# Design review: a minibinder against a Microbispora oryzae monooxygenase

The binder covered a helical stretch rich in glycine and alanine, together with neighbouring strands, on the antibiotic biosynthesis monooxygenase from Microbispora oryzae. The starting design had 64 residues and met this surface mainly through its second helix. All structures and binding effects described here were computed, not measured.

Target sequence: MIFITAKFRVLPQYADEWPRITEEFTQATRAEPGCLWFDWSRSVADPAEYVLVEAFRDGDAGAAHVGSDHFKQAQRTLPPHLAETPRIVNAVIDQDDWSELGEMAVPGRG

Starting binder: SEAERRARILERLLRQLQRLLARTTGPLDRKQVEFHMAVVRRALEDEGDTTGSIIFVADFLPRQ

This is the structural model for those sequences.
Amino acid sequence: MIFITAKFRVLPQYADEWPRITEEFTQATRAEPGCLWFDWSRSVADPAEYVLVEAFRDGDAGAAHVGSDHFKQAQRTLPPHLAETPRIVNAVIDQDDWSELGEMAVPGRG
Amino acid sequence: SEAERRARILERLLRQLQRLLARTTGPLDRKQVEFHMAVVRRALEDEGDTTGSIIFVADFLPRQ
């Protein structure tokens, strides 16, 4: 699995609009056969910061994403809304799905 | 042309990744290098703008 997380500092005037601005990019990425998940979250501590958590099945799936037309479109359309270049961490990990945090189990929900 | 220039850059990046792979021993570390090689190989077949792929792979490689 290719695991990726990235931090996007959005210009204040676009911070509330970021889900709408990225909707097409998000939907197209989630439609990729090799995309496992592609999820935006807004920072509790900083309302101008969004965190993207993404995973791709393998290296070929990750390459398909980076080379896709919707990724190239995002490279043109998203930066004008950003305060800085997004920061990224990626790793290959030997896991293919979420696992449960057993230390914080919620009874009766699986 | 600009496409030919980008292709030459991509070919250089692929050779650098191949050399890095040859001296990489950890199984997950090798898969990380192979992932970036897959990005370059796909970009070499791409008739569109490959600048993003070039930057992505260049940032992974050691600066020498």

## 1. Phenylalanine 56 to asparagine

The binder's Phe56, in helix 3, had no steady target contact. Basically, asparagine pushed predicted binding sharply downward, and the starting design remained the baseline. The variant could not be placed reliably, perhaps because the ring had supported the binder's own helical packing.

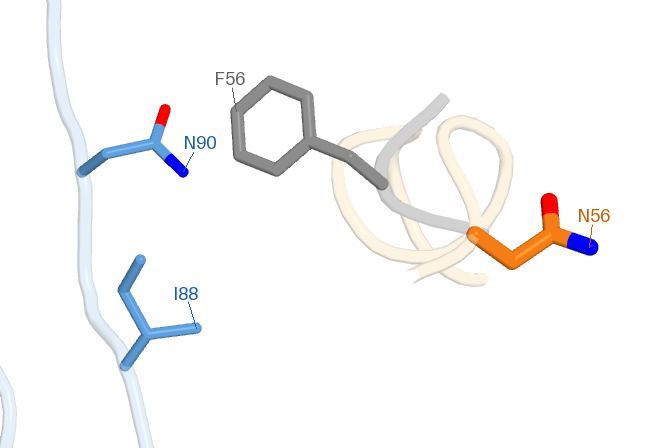
Phenylalanine 56 to asparagine, laid onto the earlier pose, with the old side chain gray, the new one orange, and target Ile88 and Asn90 blue. Only one of the repeated predictions is pictured each time, with dashes for its possible hydrogen bonds; some don't hold up in repeat predictions, and the text doesn't count them.

## 2. Proline 27 to arginine, aspartate 59 to asparagine

Neither Pro27 in binder helix 2 nor Asp59 in helix 3 consistently touched the target. The double variant was predicted to enhance affinity and became the baseline. Arg27 formed a salt bridge with target Asp94, binder Leu28 settled against target Val92, and Asn59 found no steady partner. The charge pair was a plausible cause, but neither mutation was tested alone.

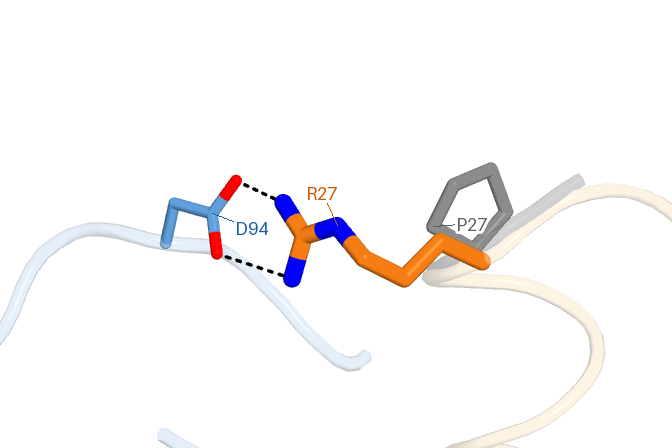
Proline 27 to arginine, with target Asp94.

## 3. Phenylalanine 56 to tyrosine

In the new baseline, Phe56 rested against target Val66. Upon mutation to tyrosine, the complex was predicted to form about as readily, so the baseline stood. Tyr56 kept that contact, and binder Val39 also reached Val66. Taken with round 1, this suggested that the ring mattered and a hydroxyl was tolerated.

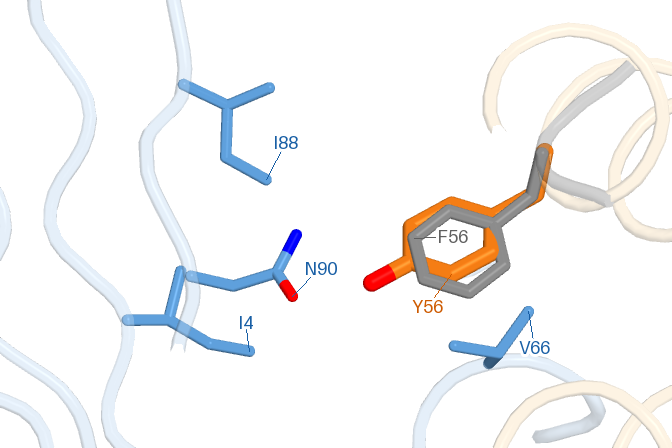
Phenylalanine 56 to tyrosine, with target Ile4, Val66, Ile88 and Asn90.

## 4. Leucine 28 to tryptophan, glycine 52 to threonine

The binder's Leu28 in helix 2 lay against target Val92, while its Gly52 in helix 3 grazed target Gln75. On a quick pass, the pair seemed to hurt predicted binding badly and was dropped. No dependable binding arrangement emerged. Added bulk at either position might have crowded the interface.

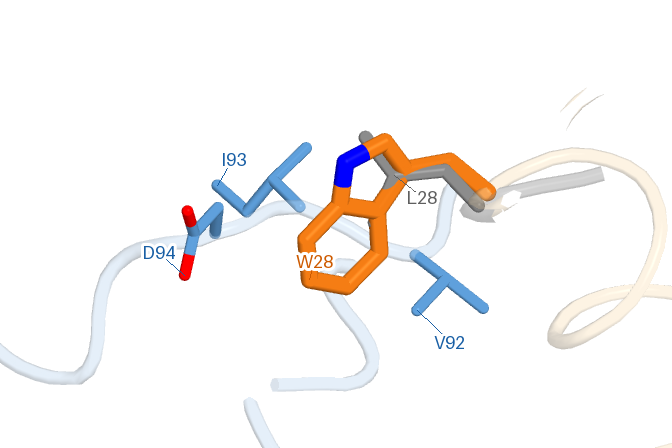
Leucine 28 to tryptophan, with target Val92, Ile93 and Asp94.

## 5. Glutamine 32 to asparagine

Gln32, in binder helix 2, hydrogen-bonded to target Asn90 and the backbone of Val92, and also packed against Val92. Shortening it pushed predicted binding basically nowhere, and glutamine stayed. Asn32 lost only the backbone bond, while binder Val39 gained contact with target Val66. The bond was apparently dispensable here, or its loss was offset.

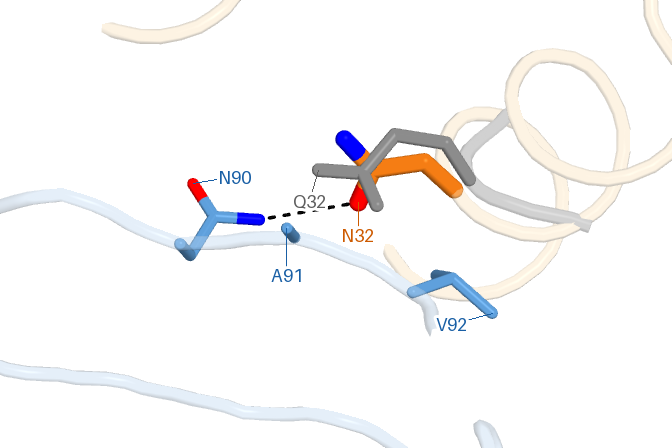
Glutamine 32 to asparagine, with target Asn90, Ala91 and Val92.

## 6. Leucine 28 to arginine, glutamine 32 to phenylalanine

Both binder residues touched target Val92, and Gln32 supplied hydrogen bonds to that strand. The variant was predicted to lower affinity greatly and was discarded. Its position on the target was uncertain. Phenylalanine could not supply those bonds, and arginine put charge where leucine had met a hydrophobic surface, so either might have been responsible.

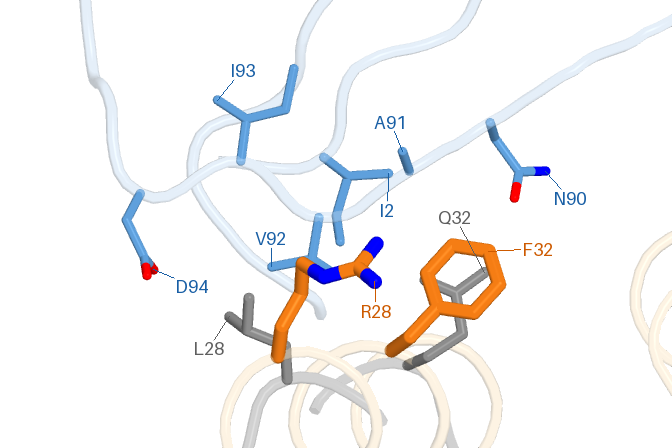
Leucine 28 to arginine and glutamine 32 to phenylalanine, with target Ile2 and Asn90 through Asp94.

## 7. Alanine 38 to leucine

Ala38, in binder helix 2, only brushed target Gly59 and Ala63. With leucine, the modelled complex formed about as readily, and alanine was retained. Leu38 packed against target Gly59 and Asp60, which probably offered too little hydrophobic surface to reward a larger side chain.

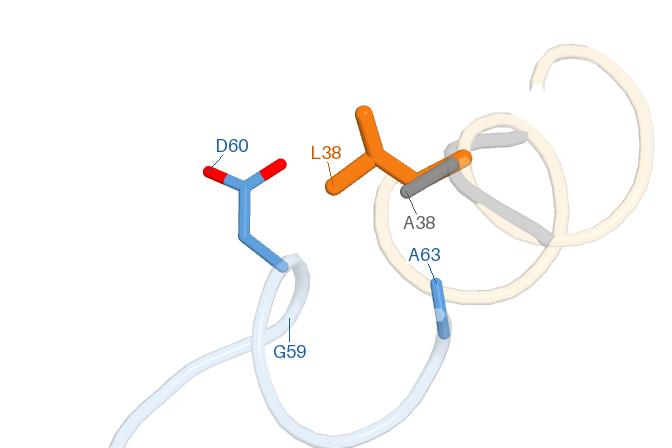
Alanine 38 to leucine, with target Gly59, Asp60 and Ala63.

## 8. Glycine 52 to leucine

The binder's Gly52 scarcely reached target Gln75. Leucine seemed to hurt predicted binding and was not kept. It contacted target Phe71, Lys72 and Gln75, so more contact did not mean a better design. As possibly in round 4, a side chain here may have disturbed the seating of helix 3.

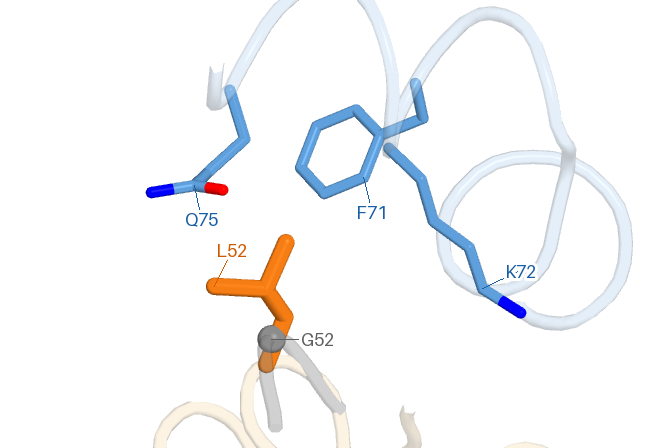
Glycine 52 to leucine, with target Phe71, Lys72 and Gln75.

## 9. Arginine 42 to lysine

Arg42, in binder helix 2, lay across target Ala63 and Ala64. Lysine pushed predicted binding downward, and the baseline held. Lys42 touched only Ala63, while target Val66 gained binder Val39 and lost Phe56. Positive charge alone appeared insufficient, and arginine's longer reach may have helped.

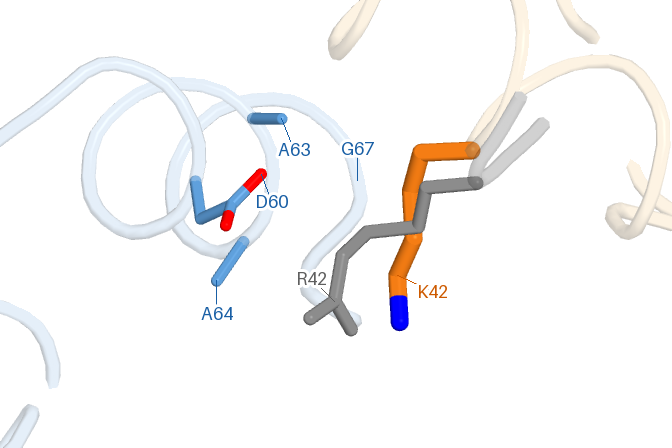
Arginine 42 to lysine, with target Asp60, Ala63, Ala64 and Gly67.

## 10. Glutamate 47 to aspartate

Glu47 sat in a binder loop without lasting target contact. The aspartate variant was computed to be affinity-enhancing and became the baseline. Asp47 had no steady partner on the target either, so the contacts did not explain the gain.

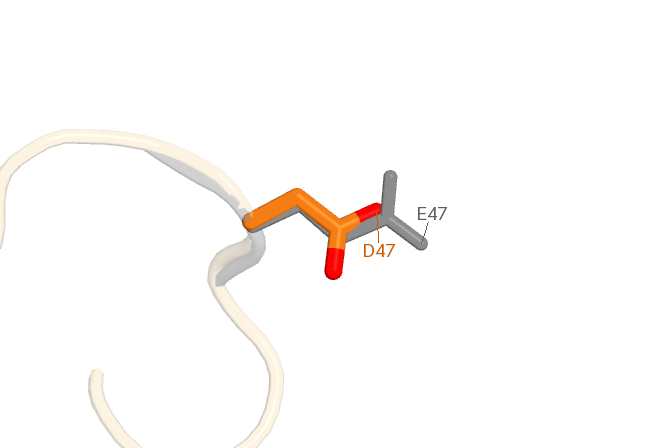
Glutamate 47 to aspartate, with no target residue close enough to draw.

## 11. Arginine 42 to tyrosine

The binder's Arg42 still covered target Ala63 and Ala64. Upon mutation to tyrosine, the complex was predicted to form less readily, and arginine stayed. Tyr42 kept both contacts and added target Asp60. Together with the lysine result, this suggested that reach and positive charge both mattered near that acidic residue, although Arg42 showed no salt bridge.

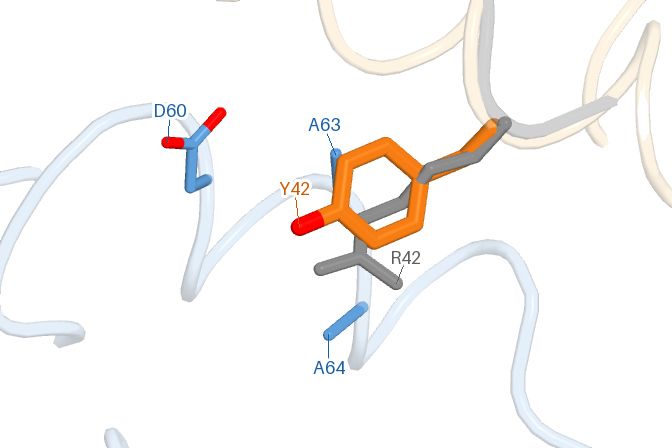
Arginine 42 to tyrosine, with target Asp60, Ala63 and Ala64.

## 12. Lysine 31 to valine

Lys31, in binder helix 2, leaned on target Val92. At a glance, valine seemed to hurt predicted binding severely, and it was rejected. Val31 still touched Val92, but binder Gln32 lost its bond to that residue's backbone. Round 5 had tolerated the same loss, so valine's poor fit in helices or the missing charge may have contributed.

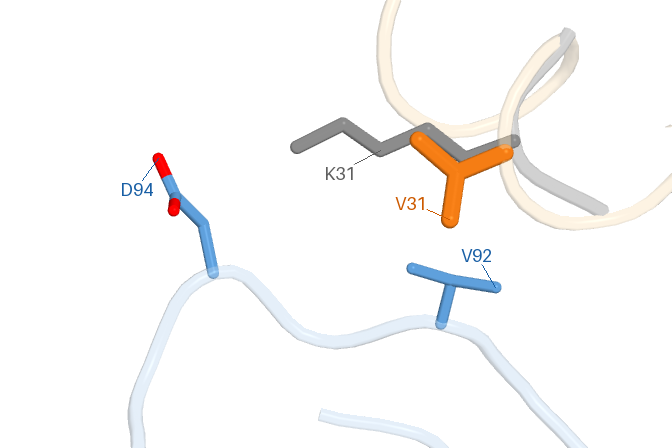
Lysine 31 to valine, with target Val92 and Asp94.

## 13. Proline 62 to arginine

Pro62, late in binder helix 3, made no persistent target contact. Arginine pushed predicted binding strongly upward and was carried forward. It made no steady contact either, leaving the gain unexplained by the interface. Removing proline may have steadied the end of the helix.

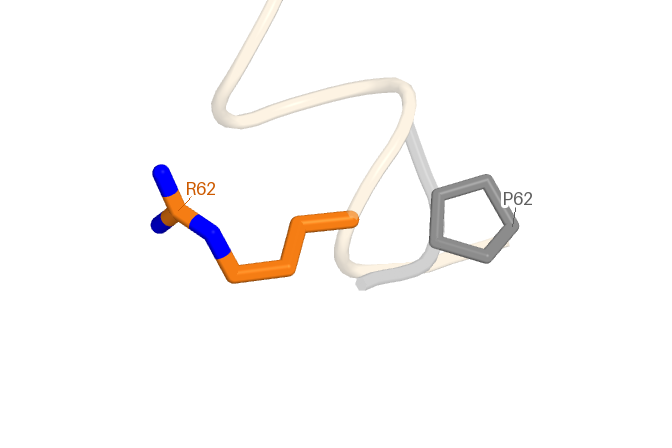
Proline 62 to arginine, with no target residue near enough to show.

## 14. Aspartate 46 to glutamate

The binder's loop residue Asp46 formed a salt bridge with target Lys72. The glutamate variant was predicted to be strongly affinity-lowering and was set aside. The bridge survived, but binder Val39 lost the contact with target Val66 that the baseline had by then acquired. The longer side chain may have shifted helix 2.

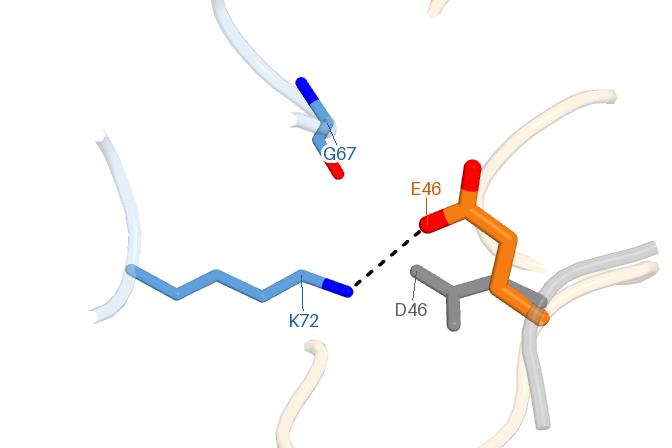
Aspartate 46 to glutamate, with target Gly67 and Lys72.

## 15. Phenylalanine 35 to glutamate

Phe35, in binder helix 2, nestled against target Ile2, Gly59 and Gly62. With glutamate, the complex was expected to form far less readily, and the baseline stood. No reliable placement was found. The target's glycines probably left room for a ring in a hydrophobic hollow where a charge would be costly to bury.

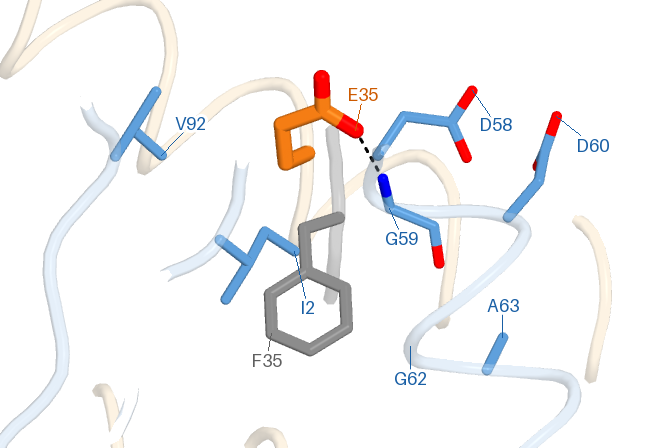
Phenylalanine 35 to glutamate, with target residues including Ile2, Gly59 and Gly62.

## 16. Arginine 42 to lysine, aspartate 46 to leucine

The binder's Arg42 touched target Ala63 and Ala64, and its Asp46 paired with target Lys72. Together, the mutations seemed to hurt predicted binding greatly and were not adopted. Lys42 kept only Ala63, Leu46 traded the salt bridge for packing against target Gly67 and Lys72, and binder Phe56 left target Val66. Lysine alone had done less harm on an earlier baseline, so leucine probably added to the damage.

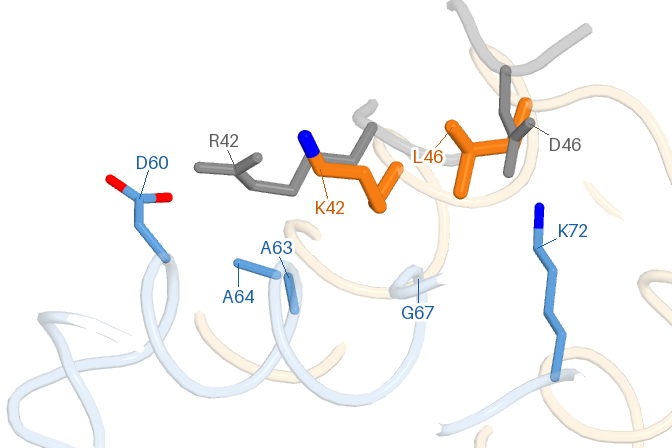
Arginine 42 to lysine and aspartate 46 to leucine, with target Asp60, Ala63, Ala64, Gly67 and Lys72.

## The resulting design and the target's preferences

The best design came from round 13 and was predicted to bind far better than the start. It carried proline 27 to arginine, glutamate 47 to aspartate, aspartate 59 to asparagine and proline 62 to arginine.

Final binder: SEAERRARILERLLRQLQRLLARTTGRLDRKQVEFHMAVVRRALEDDGDTTGSIIFVANFLRRQ

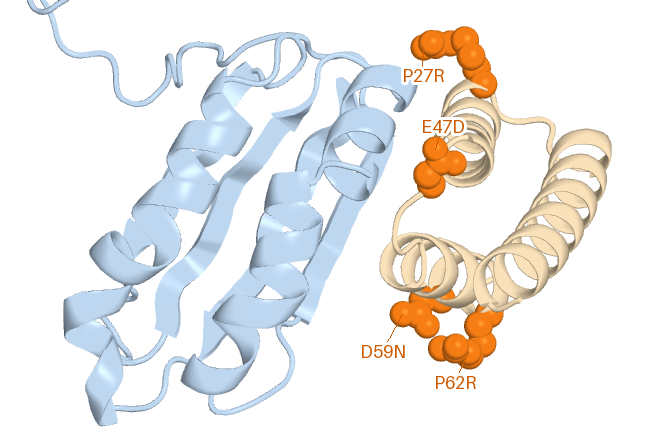
The final complex, with the target pale blue, the binder pale orange and side chains that differ from the start as orange spheres.

The predictions favored an interface carried by binder helix 2, with the Phe35 ring against target Ile2, Gly59 and Gly62. Binder Leu28 and Lys31 covered target Val92, glutamine or asparagine at position 32 bonded to target Asn90, and Arg27 paired with target Asp94. Along the target's helical stretch, the favored binder placed Val39 on Ala63 and Val66, Arg42 on Ala63 and Ala64, an aromatic residue 56 on Val66, and the short Asp46 beside Lys72. Binder Asp47 and Arg62 helped without steady contact.

The predictions argued against bulk at binder position 52, valine at 31, glutamate at 35 or 46, asparagine at 56, and lysine or tyrosine at 42, even where charge was preserved or contacts were added.